Binder substitutions against a bacterial alpha/beta hydrolase

The binder covers an exposed beta strand of a bacterial alpha/beta hydrolase and the largely hydrophobic faces of the neighboring helices. It is a 93-residue minibinder whose first strand pairs with the target's, while its helices and sheet rest on either side.

Target sequence: MGGMLASRFSLMYEDIISNLILINPIGLENYLEYVEYKDINFFYKKELQLKPENIINYQKKNYYDGQWNKNYEVLASHLIGWVNGKDWKSLAKISANTYDMIFTGSVIEEFKNFKVPVSLIIGTRDRTGPGRNWKKAGINYDLGRYDLLGKRVKKINNNIRLIELNGLGHLPQIEDFEKFYSELDKVLLN

Starting binder: HRRRRILQEFLADAAFVIAPNKETGEVKVFIFAPSIGFGNRSFLIVVTKKGDDERVEVSSPDAEVSEEEREEAAEFARFVLRLALALLEKQNR

The two are predicted to dock like this:
């Protein structure tokens, strides 16, 4: 989500910007090409039903390659606290608005227009695919192939610097902080 | 531990926009950072450096930013500023 907003901002204000840096962004594909439109109420109802076990199971499966340990549990505790908290109804509405922006605010079509240096840092095992559970009938497209998406972006705009973190998923700074930090330091600052 | 945890929390889906102003010598960095745990909040952090002066502004759409969140965001912003300044220096060589 932050990556989509930063990308749009950089396209609007390119004359004052020297660099854009994107870390495991979503929005590298236009999700509505492949998935059914869902309105904000759909996402709001889905968020209101979210429970701690759903959070843990989702992250374990989709972020950490089936692995779970105390560090992952501690990091998940923030969302678990919010879901159980008195403010969750308000936060669920904000989350629903965020999902709506993700699906209706596609920016990948404008990546060819970047004039400033863009660095794209991604984990190649990442499979984040918003809307995978409500794909359009007859669609076989495999959402969230981050082993392929970085290369597609590079092909769209060869001036984008692609940094692939081989073997890391959606949250490389959590999965392998030392590898992530070393690559960040080596590639961006060297 | 604190710096590492802050980096782990704020780097999820993060994006940085670096905006130097050659006329004034100011450097602004716009940091788009959702909180970790996919907490349904986005932080916009703007760090401005001019000379030795650094200023950090932290906001979130639709929600008040706590003092603890502001302090952690400011620490993250200083890390990102260091990165941005190093990138700008390398590009000017």
């Amino acid at each position: 989500m932050g990556g989509m907003l930063a990308s749009r901002f950089s396209l609007m204000y390119e004359d004052i910007i020297s660099n854009l840096i994107l870390i495991n962004p979503i929005g590298l594909e236009n999700y509505l090409e492949y998935v059914e439109y869902k309105d904000i109420n759909f996402f709001y109802k889905k968020e209101l039903q979210l429970k701690p076990e759903n959070i843990i199971n989702y992250q374990k499966k989709n972020y950490y390659d089936g692995q779970w340990n105390k560090n992952y549990e501690v990091l998940a505790s923030h969302l678990i606290g919010w879901v159980n908290g008195k403010d969750w109804k308000s936060l669920a509405k904000i989350s629903a608005n965020t999902y709506d922006m993700i699906f209706t605010g596609s920016v990948i079509e404008e990546f060819k227009n970047f004039k400033v240096p863009v660095s794209l840092i991604i984990g190649t095992r990442d499979r984040t695919g918003p809307g995978r559970n409500w794909k359009k009938a007859g669609i076989n497209y495999d959402l969230g192939r981050y082993d392929l998406l970085g290369k597609r972006v590079k092909k769209i705009n060869n001036n984008i610097r692609l940094i692939e973190l081989n073997g890391l998923g959606h949250l490389p700074q959590i999965e392998d902080f030392e590898k992530f930090y070393s690559e960040l330091d080596k590639v961006l600052l060297n | 531990h604190r710096r590492r945890r802050i980096l782990q929390e704020f780097l999820a889906d993060a994006a940085f926009v670096i905006a130097p102003n050659k006329e004034t010598g100011e450097v602004k960095v716009f940091i788009f950072a959702p909180s970790i745990g996919f907490g349904n909040r986005s932080f916009l952090i703007v760090v401005t450096k001019k000379g030795d002066d650094e200023r950090v502004e932290v906001s979130s759409p639709d929600a008040e930013v706590s003092e603890e969140e502001r302090e952690e965001a400011a620490e993250f912003a200083r890390f990102v500023l260091r990165l941005a300044l190093a990138l700008l220096e390398k590009q000017n060589r």

All structures and effects described here come from computational models, and none has been checked by experiment. Each trial makes substitutions in the best binder so far, called the parent sequence, and is compared with it.

Trial 1 makes Phe30→Leu and Phe32→Lys in the binder's second strand. Both rings touch target Phe9, and Phe32 also lies against Gly2, Leu5 and Ala6. Predicted affinity decreases sharply, and the parent sequence stays. No reliable binding arrangement emerges. Putting a charge on this nonpolar patch is a plausible cause, though the two substitutions cannot be separated.

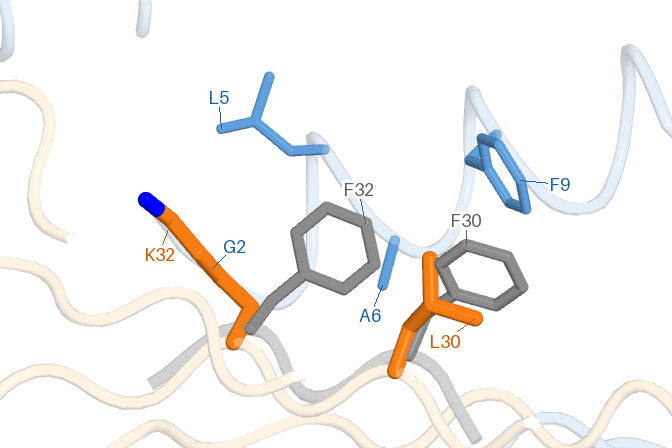
Phe32→Lys and Phe30→Leu near target Gly2, Leu5, Ala6 and Phe9, with old side chains gray, new ones orange and target residues blue. Each close-up shows one of several predicted models, with close polar atoms joined by dashes; the text counts only contacts that most of the models share.

Trial 2 combines Arg4→Tyr, Ile18→Val and Phe30→Ala. Arg4, in the first helix, rests on target Phe177 and forms a salt bridge with Glu178. Ile18 pairs with the target's strand at Ser18 and Asn19, and Phe30 touches its Phe9. The result is a decrease in predicted affinity. Val18 preserves the pairing, but Tyr4 and Ala30 make no lasting target contact, so those positions are the likelier causes.

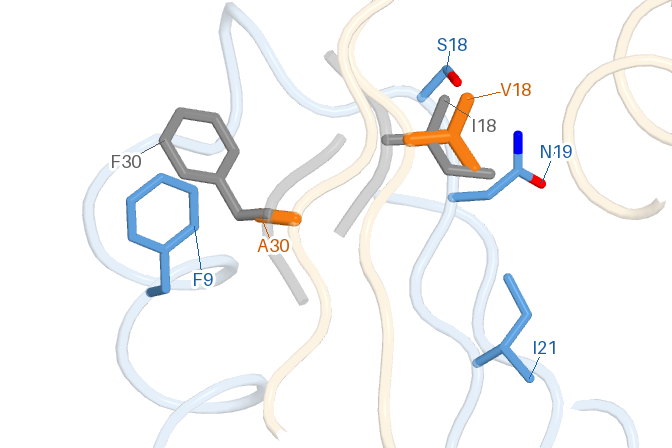
Ile18→Val and Phe30→Ala near target Phe9, Ser18, Asn19 and Ile21.

Trial 3 introduces Phe16→Arg, Pro20→Tyr and Phe32→Leu. In the first strand, Phe16 pairs with target Ile21 and packs against Ile21 and Ile23, while Pro20 touches Ser18. Phe32 covers the target's N-terminal helix. Predicted affinity decreases greatly, and the binder cannot be placed with confidence. Arginine among isoleucines, or a smaller side chain at 32, could each contribute.

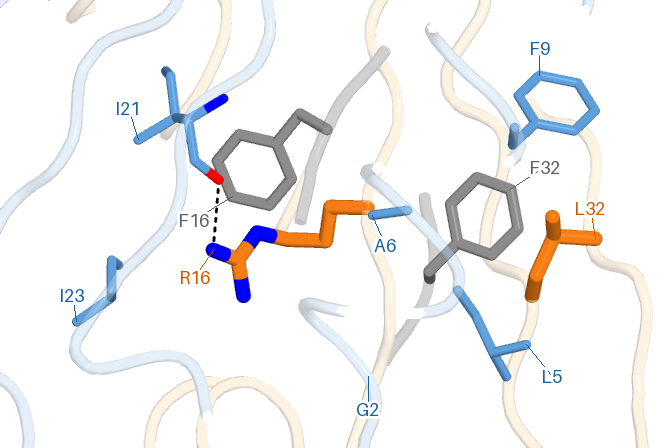
Phe16→Arg and Phe32→Leu with target Gly2, Leu5, Ala6, Phe9, Ile21 and Ile23.

Trial 4 tests Lys28→Thr, Gly37→Ala and Leu83→Arg. Only Leu83, in the second helix, has a steady target contact, with Leu189. Predicted affinity increases, and all three substitutions enter the parent sequence. Arg83 forms a salt bridge with target Asp185, hydrogen bonds to Tyr181 and lies against Leu188. Ala37 grazes target His78 and Trp82, while Thr28 stays clear. Arginine's long stem and charged tip suit this mixed surface and probably explain the gain, although it is not tested alone.

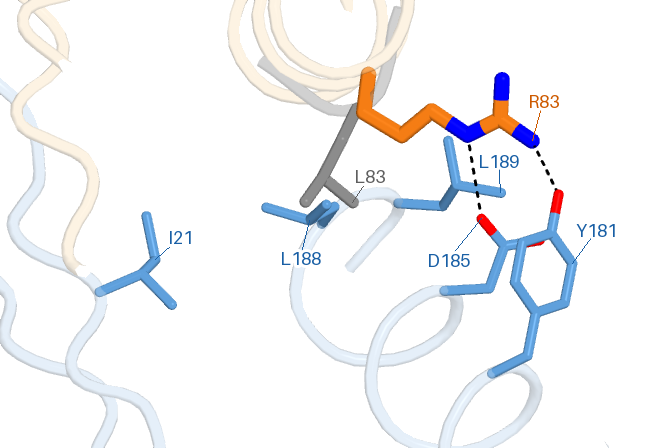
Leu83→Arg among target Ile21, Tyr181, Asp185, Leu188 and Leu189.

Trial 5 makes Phe38→Tyr and Lys90→Arg. Phe38, in a loop, brushes target Trp82. Lys90, late in the second helix, touches target Leu189 and Asn190 and hydrogen bonds to the Leu189 backbone. Predicted affinity is essentially unchanged, so neither is kept. Tyr38 settles against Trp82 and Arg90 adds a bond to the Asn190 backbone, but these extra contacts bring no evident benefit.

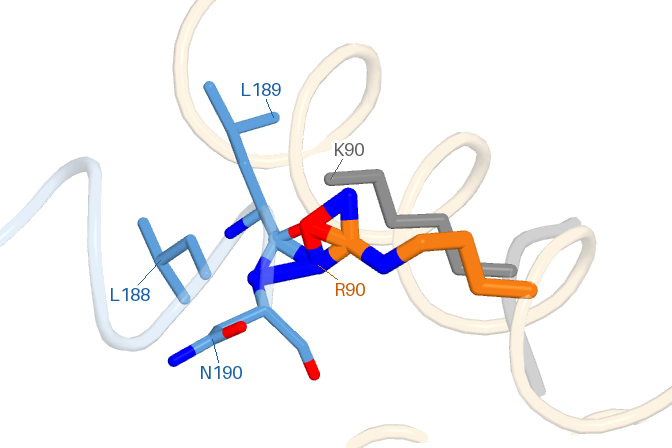
Lys90→Arg beside target Leu188, Leu189 and Asn190.

Trial 6 puts Phe76→Leu, Glu89→Ala and Lys90→Arg into the second helix. Of these, only Lys90 engages the target, at its C-terminus. Again predicted affinity holds level. Arg90 keeps the bond to target Leu189, and the other two remain outside the interface. Binder Asp13 gains contacts with target Met1 and Gly2, perhaps offset by packing lost at binder Leu11 and Val17.

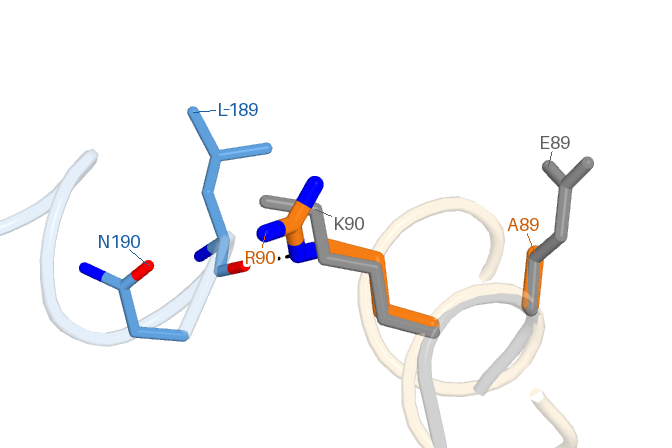
Lys90→Arg and Glu89→Ala near target Leu189 and Asn190.

Trial 7 combines Phe30→Lys with Arg70→Leu and Arg82→Glu. Phe30 touches target Phe9, whereas the two arginines, in the second helix, have no steady target contacts. A large decrease in predicted affinity follows. Lys30 still reaches Phe9, but binder Gln8 and Leu11 lose contacts around target Gln173. The first helix may have shifted, though the contacts do not reveal which substitution is responsible.

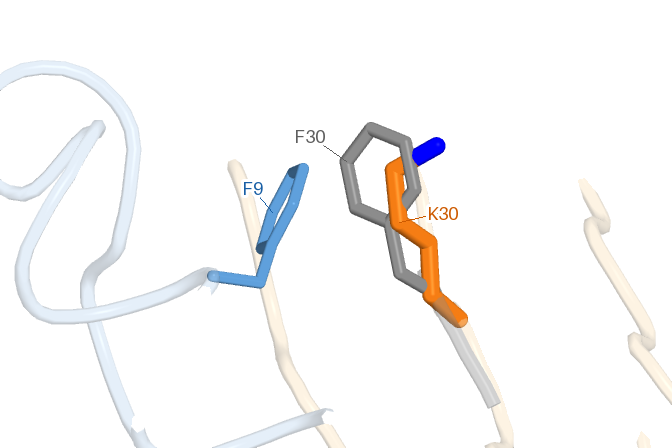
Phe30→Lys next to target Phe9.

Trial 8 makes His1→Gly at the binder's N-terminus and Phe10→Trp in its first helix. Neither old residue has a persistent target contact. Predicted affinity increases, and both are carried into the parent sequence. The new residues stay off the target too, so contacts do not explain the gain. An effect on the binder's own fold is possible.

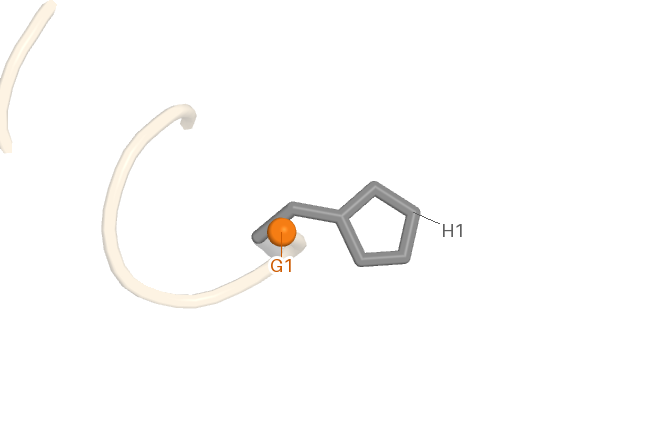
His1→Gly, with no target residue near enough to draw.

Trial 9 pairs Ser42→Asn, in the third strand, with Lys90→Arg. Ser42 has no regular target partner, and Lys90 bonds to the backbone of target Leu189. There is no appreciable change in predicted affinity, and the parent sequence stays. Asn42 hydrogen bonds to target Thr98, and Arg90 extends to Asn190. Peripheral bonds like these may do little more than replace bonds to water.

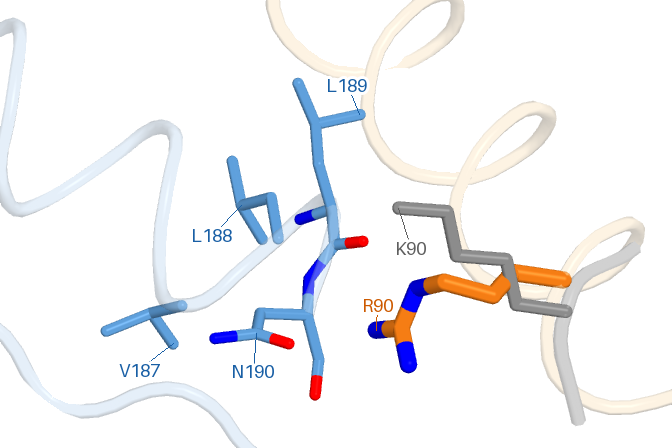
Lys90→Arg near target Val187, Leu188, Leu189 and Asn190.

Trial 10 tries Phe16→Met with Lys90→Arg. Phe16 lies on target Ile21 and Ile23, and Lys90 on Leu189. Predicted affinity stays about the same. Met16 loses the side-chain packing but retains the backbone pairing with Ile21, while Arg90 also touches Asn190. The pairing may therefore matter more here than the aromatic ring.

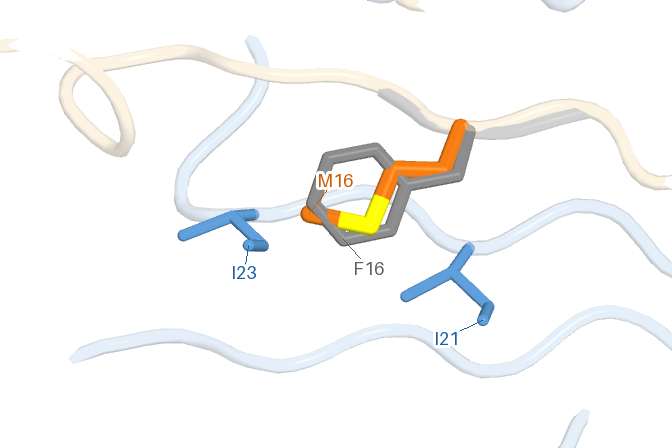
Phe16→Met beside target Ile21 and Ile23.

Trial 11 introduces Gln8→Arg and Ile36→Leu. Gln8, in the first helix, hydrogen bonds with target Gln173 and packs against it and Phe177. Ile36, in a loop, touches target Leu75. Predicted affinity hardly moves. Arg8 retains the bond from its own backbone to Gln173 and rests on Ile174 and Phe177, while Leu36 switches to Ile174. These look like even exchanges of contacts.

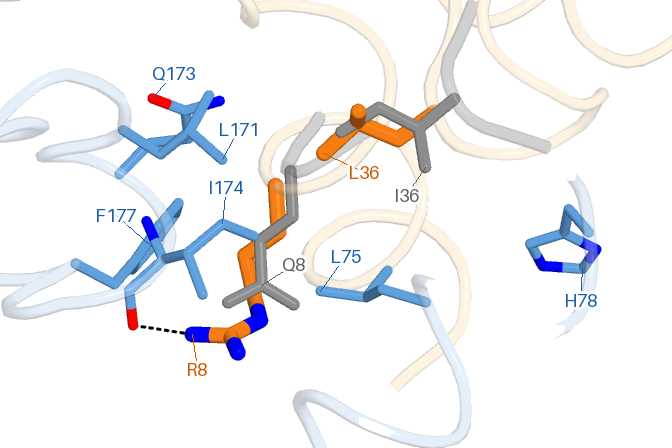
Gln8→Arg and Ile36→Leu among target Leu75, His78, Gln173, Ile174 and Phe177.

Trial 12 alters the same loop with Ala37→Gly and Gly39→Pro. Ala37 now packs against target His78 and bonds to it through the backbone, and Gly39 skims Trp82. The variant matches the parent sequence in predicted affinity and is set aside. Gly37 bonds to the backbone of target Leu79, Pro39 grazes Tyr63, and binder Phe38 reaches target Trp88 and Leu91. The loop seems to have several comparable ways to sit.

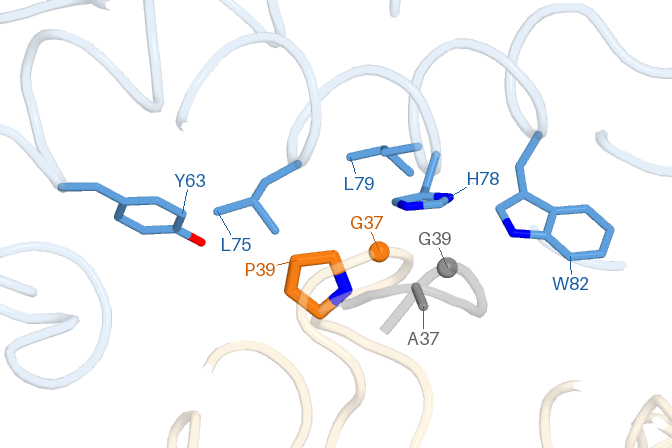
Ala37→Gly and Gly39→Pro near target Tyr63, Leu75, His78, Leu79 and Trp82.

Trial 13 makes Arg4→Ser, Phe32→Pro and Lys90→Arg. Arg4 engages target Phe177 and Glu178, Phe32 covers the N-terminal helix, and Lys90 holds Leu189. Predicted affinity decreases. Ser4 loses the salt bridge and only brushes Phe177, while Pro32 keeps target Gly2 and Ala6 but loses Leu5 and Phe9. Since Arg90 has accompanied several neutral results, positions 4 and 32 are the likely causes.

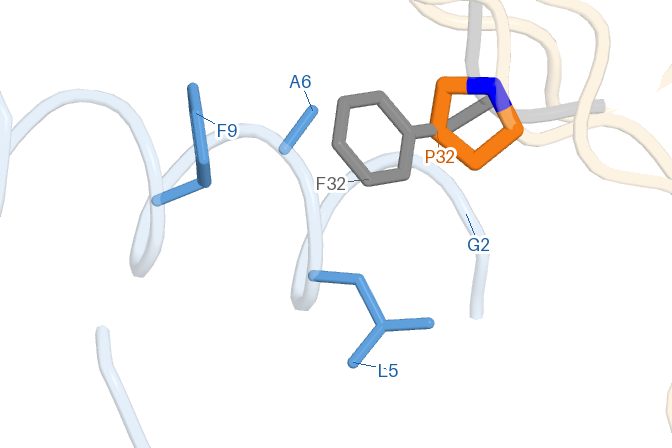
Phe32→Pro against target Gly2, Leu5, Ala6 and Phe9.

Trial 14 combines Gln8→Phe, Ile18→Pro and Asn40→Arg. Gln8 bonds with target Gln173, Ile18 pairs with Ser18 and Asn19, and Asn40, in the third strand, lightly touches Leu79. This set decreases predicted affinity. Pro18, which has no backbone NH, loses the pairing with Asn19, and Phe8 cannot make glutamine's side-chain bond. Arg40 forms a salt bridge with target Glu47, but binder Arg4 loses its own with Glu178. Weaker strand pairing is one plausible cause.

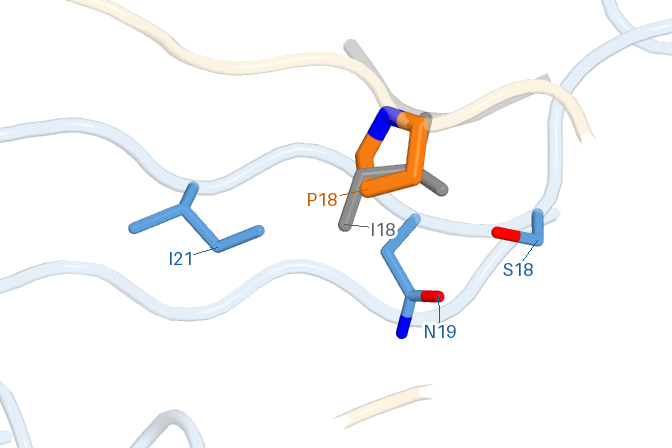
Ile18→Pro beside target Ser18, Asn19 and Ile21.

Trial 15 tests Glu9→Gly and Asn40→Asp. Glu9, in the first helix, rests on target Leu75, and Asn40 grazes Leu79. No clear shift in predicted affinity results. Gly9 leaves the interface, Asp40 skims target Tyr63 and Leu79, and binder Phe38 picks up target His78. Neither original side chain appears essential.

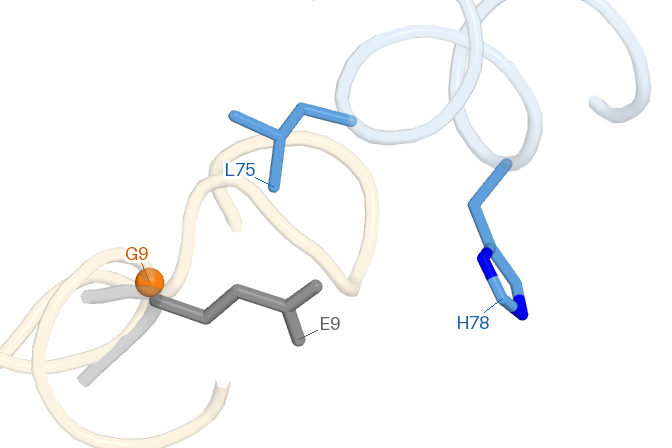
Glu9→Gly near target Leu75 and His78.

Trial 16 makes Ala15→Ile, Phe32→Met and Lys90→Leu. Ala15, in the first strand, sits lightly between the target's N-terminal helix and strand. Phe32 covers that helix, and Lys90 bonds to target Leu189. Predicted affinity decreases steeply. Ile15 packs against target Gly2, Gly3, Ala6 and Leu22, but Met32 retains only Ala6, and Leu90 loses contact. Binder Val17 and Phe30 also lose packing on the helix, suggesting that the bulkier Ile15, the missing ring, or both disturb its fit.

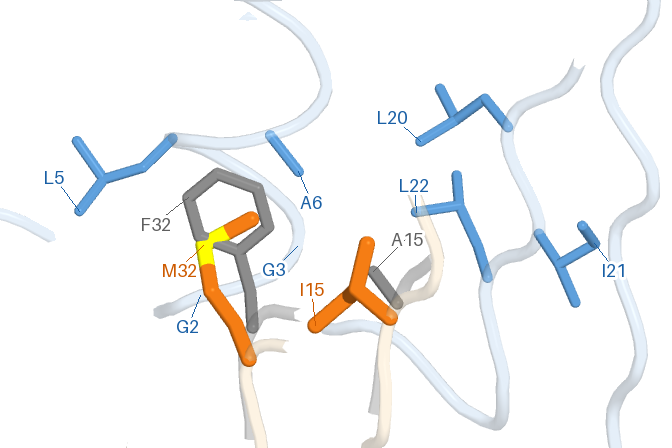
Ala15→Ile and Phe32→Met with target Gly2, Gly3, Leu5, Ala6, Leu20, Ile21 and Leu22.

Trial 17 pairs Asp13→Glu with Phe30→Glu. Asp13, in a loop, bonds to the backbone of target Met1, and Phe30 touches Phe9. Predicted affinity remains much as it was, and the parent sequence stays. Glu13 keeps its bond and adds one to target His170. Glu30 still touches Phe9, although binder Phe32 no longer does. A ring at 30 thus seems dispensable, unless Glu13 masks its loss.

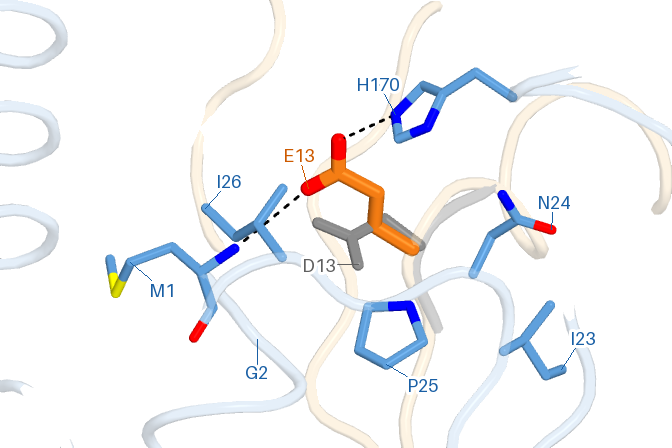
Asp13→Glu near target Met1, Gly2, Ile23, Asn24, Pro25, Ile26 and His170.

The best design is the parent sequence established in trial 8, carrying His1→Gly, Phe10→Trp, Lys28→Thr, Gly37→Ala and Leu83→Arg. Its predicted affinity is far higher than the starting binder's, and its interface is modelled with confidence.

Final binder: GRRRRILQEWLADAAFVIAPNKETGEVTVFIFAPSIAFGNRSFLIVVTKKGDDERVEVSSPDAEVSEEEREEAAEFARFVLRRALALLEKQNR

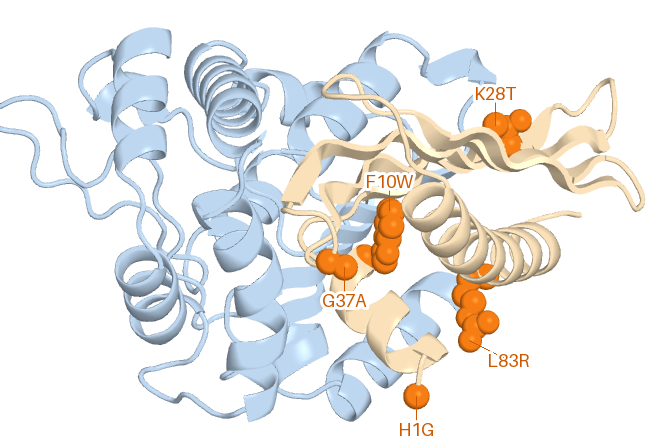
The final complex, with the target pale blue, the binder pale orange and side chains that differ from the start as orange spheres.

The predictions favor a binder that pairs with the target's strand through the backbones of Ala14, Phe16 and Ile18. Methionine at 16 is tolerated, whereas proline at 18 interrupts the pairing. On the target's N-terminal helix, they favor Phe32, supported by Val17, with a small residue at 15. Every variant replacing Phe32 fares worse, though each carries other substitutions too.

On the target's C-terminal side, the models favor nonpolar packing from binder Leu7, Leu11 and Phe79, flanked by arginines that lie on hydrophobic residues and reach acids: Arg4 to target Glu178 and Arg83 to Asp185. Glutamine or arginine serves at binder position 8, and lysine or arginine at 90. Gly1 and Trp10 are favored together, for reasons the contacts leave open. The changes to avoid are those that break the strand pairing, remove the ring at 32 or give up those salt bridges, while extra contacts at the rim offer little predicted gain.